The starting design is a 77-residue helical minibinder that lays its second, third and fourth helices across the strands and neighbouring loops of small ribosomal subunit protein bS6 from Desulfuromonadales.

Target: MRTYENIMIVHPDKVADEYNAVVEKFKGVLTDLNANLLKVDEWGVRKLAYPVKKQGRGSYVLTVFEADPTIIDEYERRLRLDEAVIKFQTVLLEKGFVEEAAAAAEEGANAEEEE

Starting design: GAELEKKLEEALKFLQKDEEPDLKELALYFAYLISRLMRANDDEEKIIREFIQMFTDKLRANGLTMKEAMDIAEEAQ

Backbone model:
């Protein structure tokens, strides 16, 4: 089991229920692949730092999860097939415990939103 | 392409410095790589993803998250 951080960029035309369906779909894919989801951080719509043709907007979703390395190819294959996902990147967090420990200590009650 | 190769050579030199990195410059390289990935063809994608991994490691070694790096880069532009 290794810790991974994934950035998923969802097409900005996916809003409300459509956007939420994309996020929930890939949380479900992680569960289906026996990953342990640690964090979901939705950054919202952002402009790309280097947009040449004004195609720079997308909805950014960060996920942090623990998984067997062998599932990453399949997870990325499913991301690549979804038309709503513009791009994505998975990185290995070799020392992510420091960042996760700080987040976990602060986010102890975050599983239940204040709403 | 040739533009990408030049930028990646600069990025690699930045990573290899023996001194504490300029965090704004670090964030700008990271944001460039994420943005460039969105336009990458299949041949370019593999090397860009390797650089994103290396820059993410560098960010974390300097106390920055991906989100903070993107915020810094957006404010710098």
């Amino acid at each position: 089991m290794r810790t991974y951080e994934n950035i998923m960029i969802v097409h900005p035309d996916k809003v409300a229920d459509e956007y939420n369906a994309v996020v929930e779909k890939f949380k479900g894919v992680l569960t289906d692949l026996n990953a342990n989801l640690l964090k979901v951080d939705e950054w919202g719509v952002r402009k790309l730092a280097y947009p040449v043709k004004k195609q720079g907007r997308g909805s950014y979703v960060l996920t942090v999860f623990e998984a067997d390395p062998t599932i990453i190819d399949e997870y990325e294959r499913r991301l690549r097939l979804d038309e709503a996902v513009i791009k994505f990147q998975t990185v290995l967090l070799e020392k992510g415990f420091v960042e996760e420990a700080a987040a976990a200590a602060e986010e102890g009650a975050n599983a239940e939103e204040e709403e | 392409g040739a533009e990408l190769e030049k930028k990646l050579e600069e990025a690699l030199k930045f990573l290899q410095k023996d001194e504490e990195p300029d965090l704004k410059e670090l964030a700008l390289y990271f944001a460039y790589l994420i943005s460039r990935l969105m336009r990458a063809n299949d041949d370019e994608e593999k090397i860009i993803r390797e650089f994103i991994q290396m820059f993410t490691d560098k960010l974390r070694a300097n106390g920055l998250t991906m989100k903070e790096a993107m915020d810094i880069a957006e404010e710098a532009q």

Helix 2 meets the loop around target Y50, helix 3 follows the strand carrying target Q89 and V91, and helix 4 covers target W43. All structures and binding effects here are computed predictions, not measurements.

Each trial edits the parent sequence, the best design so far. Residues belong to the binder unless marked as the target's.

## Trial 1

S35 hydrogen-bonds to target Y50's backbone, R36 has no steady partner, and R49 bonds to target Q89. What does S35->A/R36->A/R49->K do?

Prediction: The modelled interaction gets stronger, and all three edits carry forward. A35 rests against target L48 and Y50, while K49 adds a hydrogen bond to target F88's backbone. Either change could contribute.

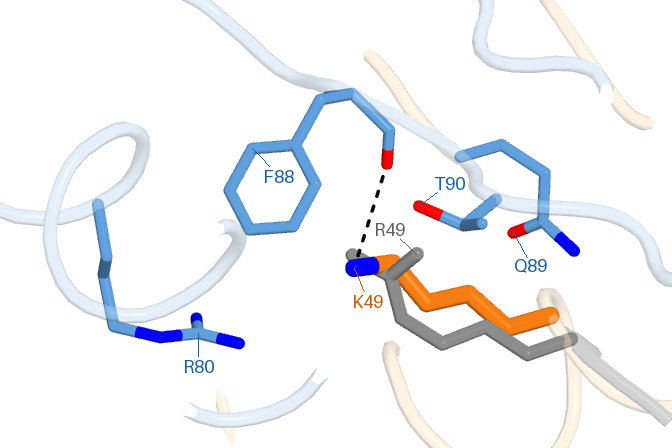
R49->K near target R80, F88 and Q89, with the old side chain gray, the new orange and target residues blue. The close-ups each come from a single predicted structure, whose polar contacts are dashed; the text goes by what most predictions agree on, which may be fewer bonds.

## Trial 2

T56 touches target V91, while T65 now lacks a steady contact. Does T56->V/T65->S matter?

Prediction: The modelled interaction is about unchanged, so the parent sequence stays. Valine, similar in size to threonine, still meets target V91.

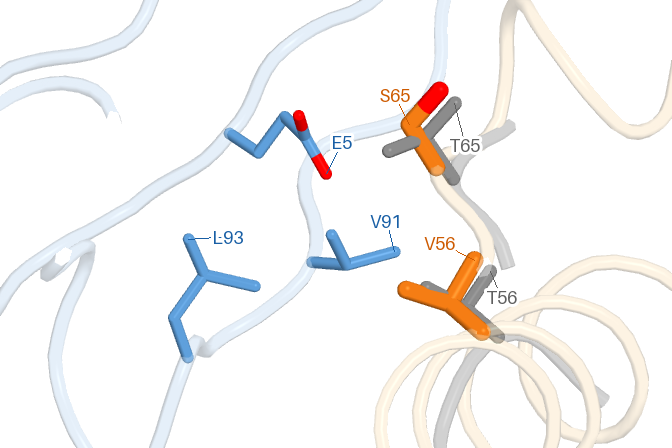
T56->V/T65->S with target E5, V91 and L93.

## Trial 3

E45 forms a salt bridge with target K87, and Q77 touches target A49. How does E45->D/Q77->K fare?

Prediction: The modelled interaction weakens. Both contacts survive, leaving the cause unclear, although M70 loses target Y60.

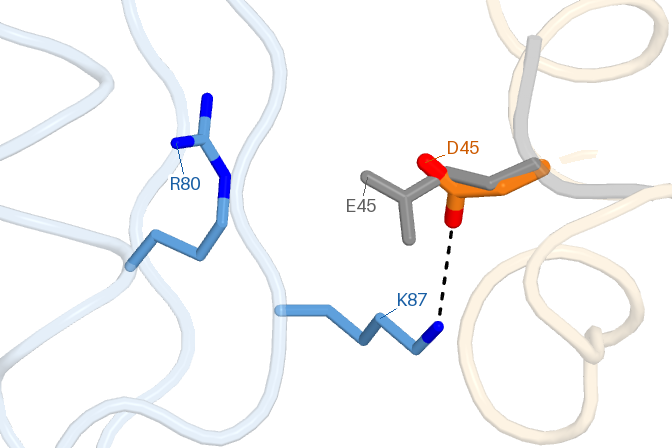
E45->D beside target R80 and K87.

## Trial 4

M66 lies against target E5, W43 and V91; L12 and T65 have no steady partners. What follows from L12->Q/T65->S/M66->Q?

Prediction: The modelled interaction gets much weaker. Q66 hydrogen-bonds to target E5 and touches target I7 and W43, while L37 loses target K87. A polar residue at 12 might disturb the binder's own packing, but no edit is isolated.

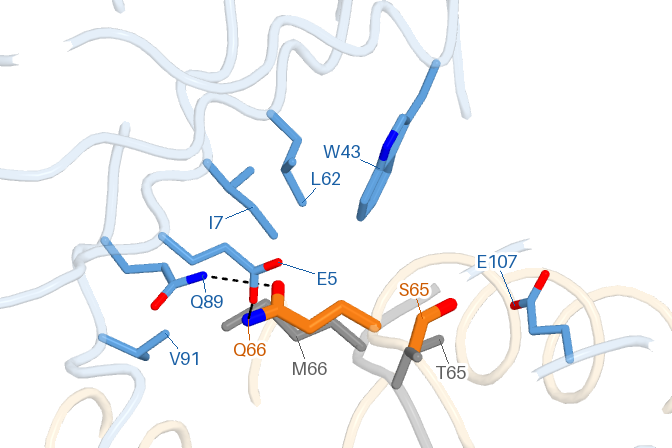
M66->Q/T65->S with target E5, I7, W43 and V91.

## Trial 5

A31 grazes target L48, R39 leans on target Y50, and Q77 meets target A49. What about A31->L/R39->L/Q77->W?

Prediction: A weaker modelled interaction results. L31 settles against target L48 and L39 adds target K54, but T56 loses target V91. The extra bulk may disturb the fit elsewhere.

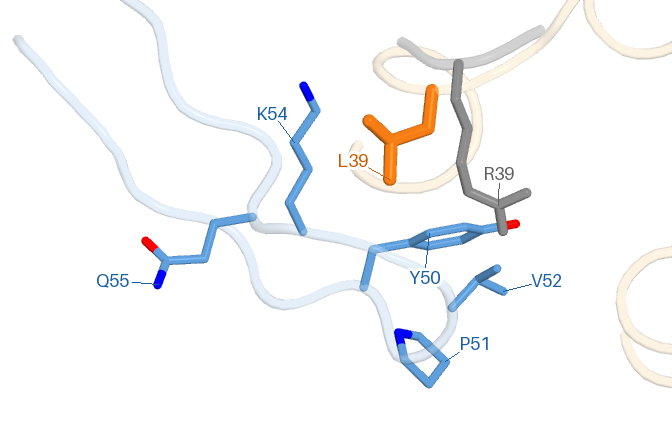
R39->L near target Y50 and K54.

## Trial 6

I34 touches target L48 and Y60, A35 touches target L48 and Y50, and E45 pairs with target K87. What happens with I34->V/A35->M/E45->R?

Prediction: The modelled interaction weakens greatly, and the binder shifts. V34 moves to target I7 and W43, M35 leaves target Y50, and the salt bridge disappears. Crowding at 35 and charge reversal at 45 are plausible causes.

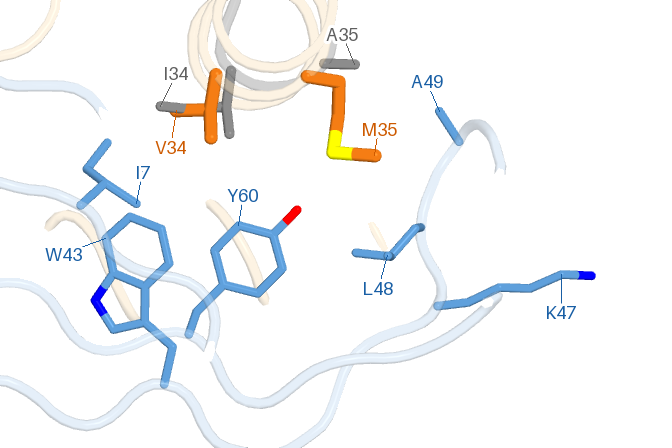
A35->M/I34->V near target I7, W43 and L48, with the old binder laid onto the new pose.

## Trial 7

A35 sits against target L48 and Y50, L37 contacts target K87, and K49 bonds to target F88 and Q89. Where does A35->I/L37->F/K49->D lead?

Prediction: The modelled interaction is far weaker. The binder cannot be placed reliably, so there are no contacts to explain why.

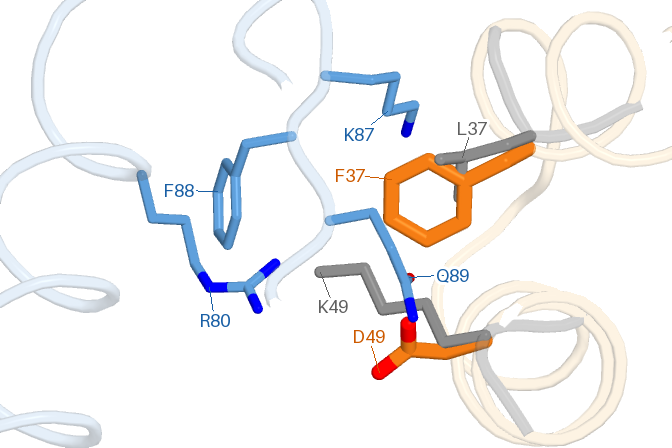
K49->D/L37->F laid onto the earlier pose, near target R80, K87, F88 and Q89.

## Trial 8

K49 bonds to target F88 and Q89, R60 touches target L93, and E74 pairs with target R46. How does K49->S/R60->Y/E74->I compare?

Prediction: The modelled interaction gets weaker. Y60 gains a hydrogen bond to target E5, which apparently cannot offset losing the bond to target F88 and the salt bridge to target R46.

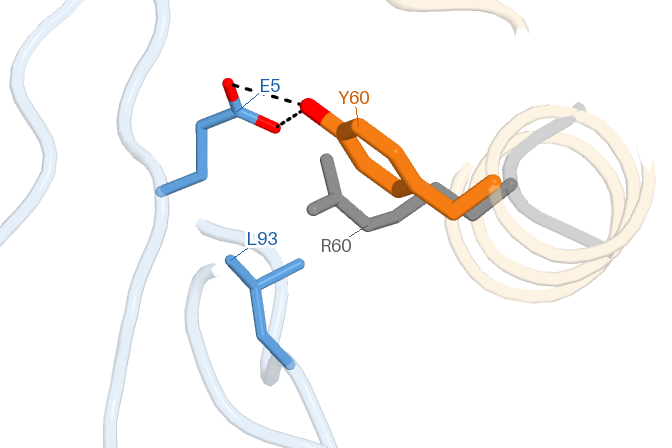
R60->Y beside target E5 and L93.

## Trial 9

Target K87 holds A40 through a backbone hydrogen bond and E45 through a salt bridge. What does A40->F/E45->K change?

Prediction: The modelled interaction weakens, and the binder adopts a different pose. Both new residues bond to target Q89 instead. Lysine at 45 may be repelled by target R80 and K87.

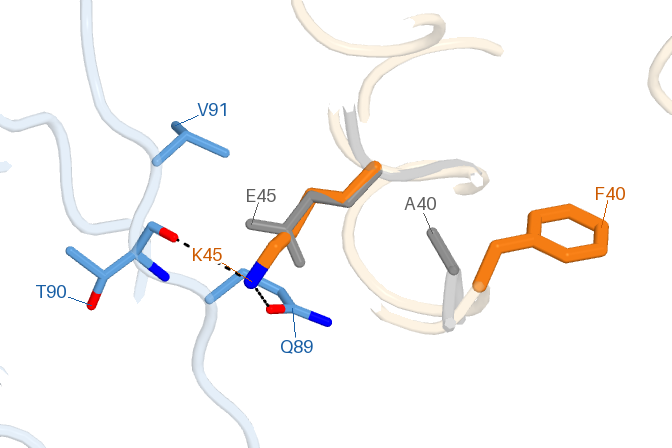
E45->K/A40->F near target Q89, T90 and V91, with the old binder laid onto the new pose.

## Trial 10

K49 bonds to target F88 near the like charge of target R80, and K67 pairs with target D41. What comes of K49->E/K67->E?

Prediction: A much weaker modelled interaction follows. E49 loses the bond to target F88, and E67 faces the negative target D41. Both probably cost something, since glutamate replaces neither lysine's hydrogen-bond donor nor its charge.

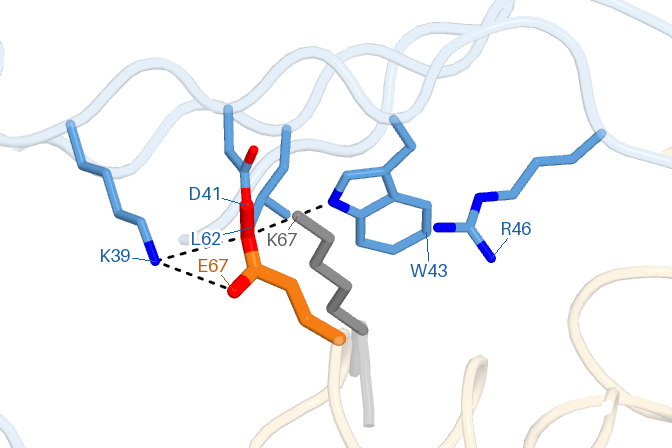
K67->E near target D41, W43 and R46.

## Trial 11

A31 brushes target L48, R39 contacts target Y50, and T56 meets target V91. How does A31->G/R39->T/T56->V fare?

Prediction: The modelled interaction strengthens, and this becomes the parent sequence. T39 leaves target Y50, and E45 gains packing against target K87. T56->V was part of a neutral pair in trial 2, which points toward 31 or 39, though the contacts offer no clear reason.

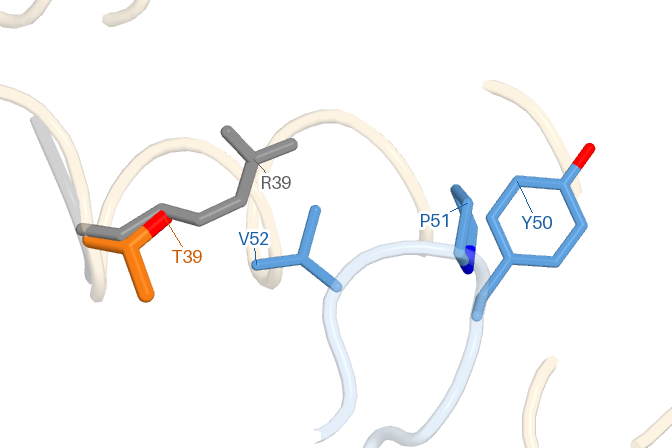
R39->T near target Y50, P51 and V52.

## Trial 12

I34 touches target L48 and Y60, and M66 touches target E5 and W43. What does I34->M/M66->Q do?

Prediction: The modelled interaction gets stronger, and both edits are kept. M34 reaches target I7 and Q89, while Q66 hydrogen-bonds to target E5 and Q89. An amide seems to suit this partly polar patch. Trial 4 also included Q66, so its setback may reflect the accompanying edits or the different parent sequence.

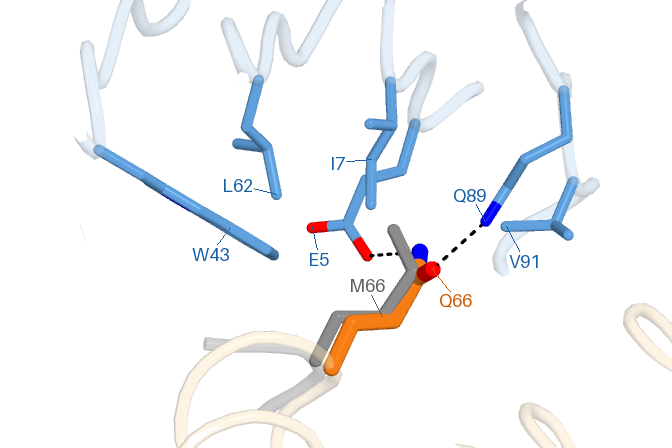
M66->Q among target E5, I7, W43 and Q89.

## Trial 13

L28 has no steady partner, E45 now pairs with target R80, and R60 touches target L93. What follows from L28->K/E45->Q/R60->Q?

Prediction: The modelled interaction weakens, and the pose shifts. Q60 moves to target F97 and V98, and neutral Q45 loses the salt bridge, which may have helped hold the binder in place.

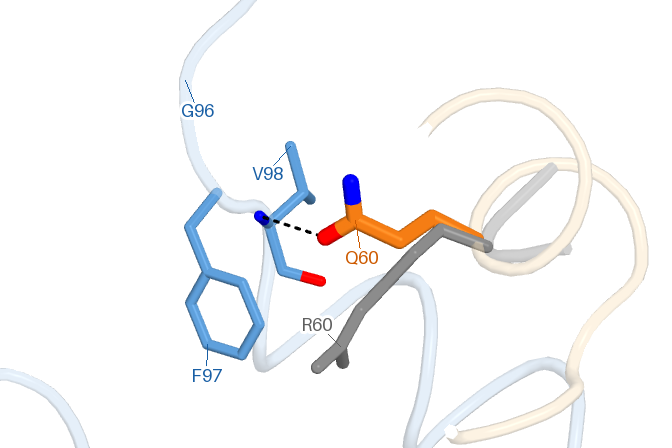
R60->Q near target F97 and V98, with the old binder laid onto the new pose.

## Trial 14

A40 bonds to target K87, K49 bonds to target F88, and K67 pairs with target D41. What about A40->S/K49->E/K67->V?

Prediction: The modelled interaction becomes far weaker. S40 keeps its backbone bond and V67 still touches target W43, so losing the lysines' hydrogen bond and salt bridge is the likelier cause.

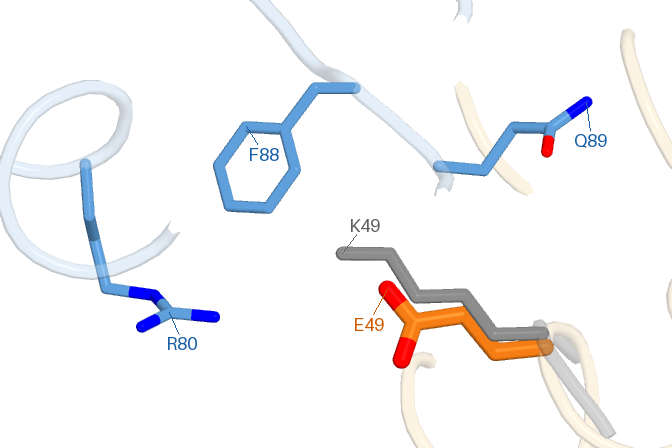
K49->E near target R80, F88 and Q89.

## Trial 15

Y32 rests on target Y50, Q66 bonds to target E5 and Q89, and E74 pairs with target R46. How does Y32->D/Q66->M/E74->T compare?

Prediction: The modelled interaction weakens sharply. D32 hardly reaches target Y50, M66 lacks the amide's hydrogen bonds, and T74 forms no salt bridge. Any of these losses could matter.

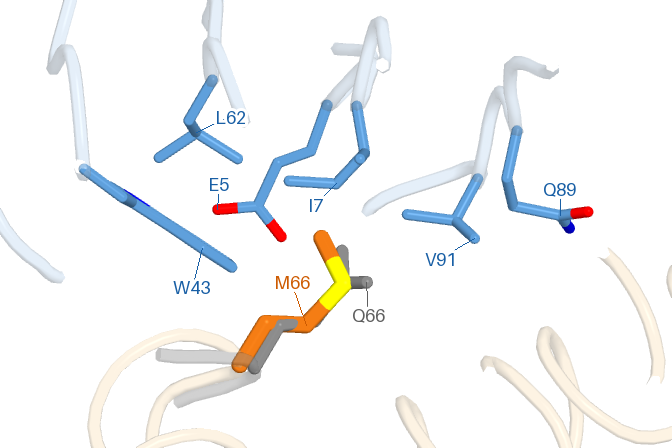
Q66->M among target E5, I7, W43 and Q89.

## Trial 16

Q53 hydrogen-bonds to target L92's backbone, and M70 nestles among target W43, L48 and Y60. What happens with Q53->I/M70->R?

Prediction: The modelled interaction gets much weaker, with no reliable placement. Isoleucine's side chain cannot hydrogen-bond, and arginine would bring charge into a hydrophobic patch, so either could be responsible.

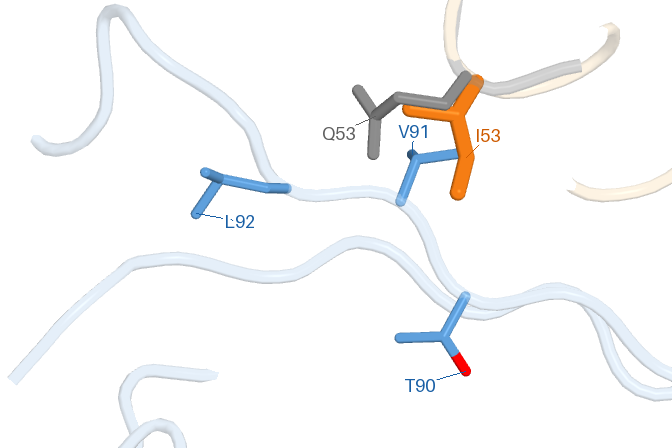
Q53->I laid onto the earlier pose, near target T90, V91 and L92.

## What this target wants

The best design comes from trial 12, with a modelled interaction far stronger than the start's. It carries A31->G/I34->M/S35->A/R36->A/R39->T/R49->K/T56->V/M66->Q.

Final design: GAELEKKLEEALKFLQKDEEPDLKELALYFGYLMAALMTANDDEEKIIKEFIQMFVDKLRANGLTQKEAMDIAEEAQ

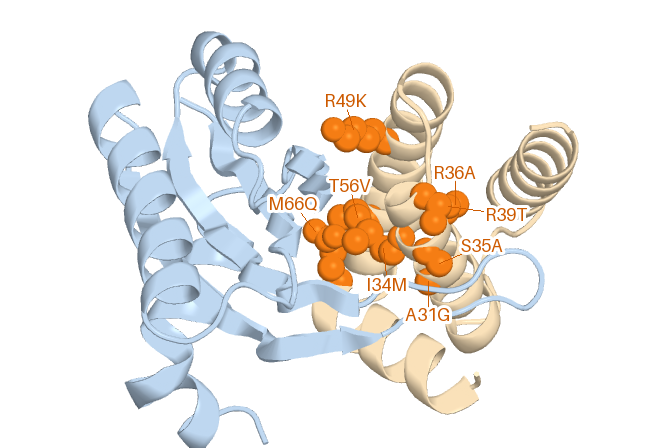
The final complex, with the target pale blue, the binder pale orange and side chains changed from the start as orange spheres.

The predictions favor a largely nonpolar centre: Y32 and a small A35 against target Y50, M34 on target I7, M38 on target I9 and I86, and M70 among target W43, L48 and Y60.

Around it, they favor hydrogen-bond donors: K49 and Q53 for the backbone of target F88 and L92, and Q66, alongside M34, for target E5 and Q89. Opposite charges complete the fit, with E45 near target R80 and K87, K67 at target D41, and D71 and E74 at target R46.

Because the edits came in groups, individual roles remain inferences. Still, the predictions favor avoiding bulk at 35, positive charge at 45 or 70, acids at 32, 49 or 67, and loss of the acid at 74.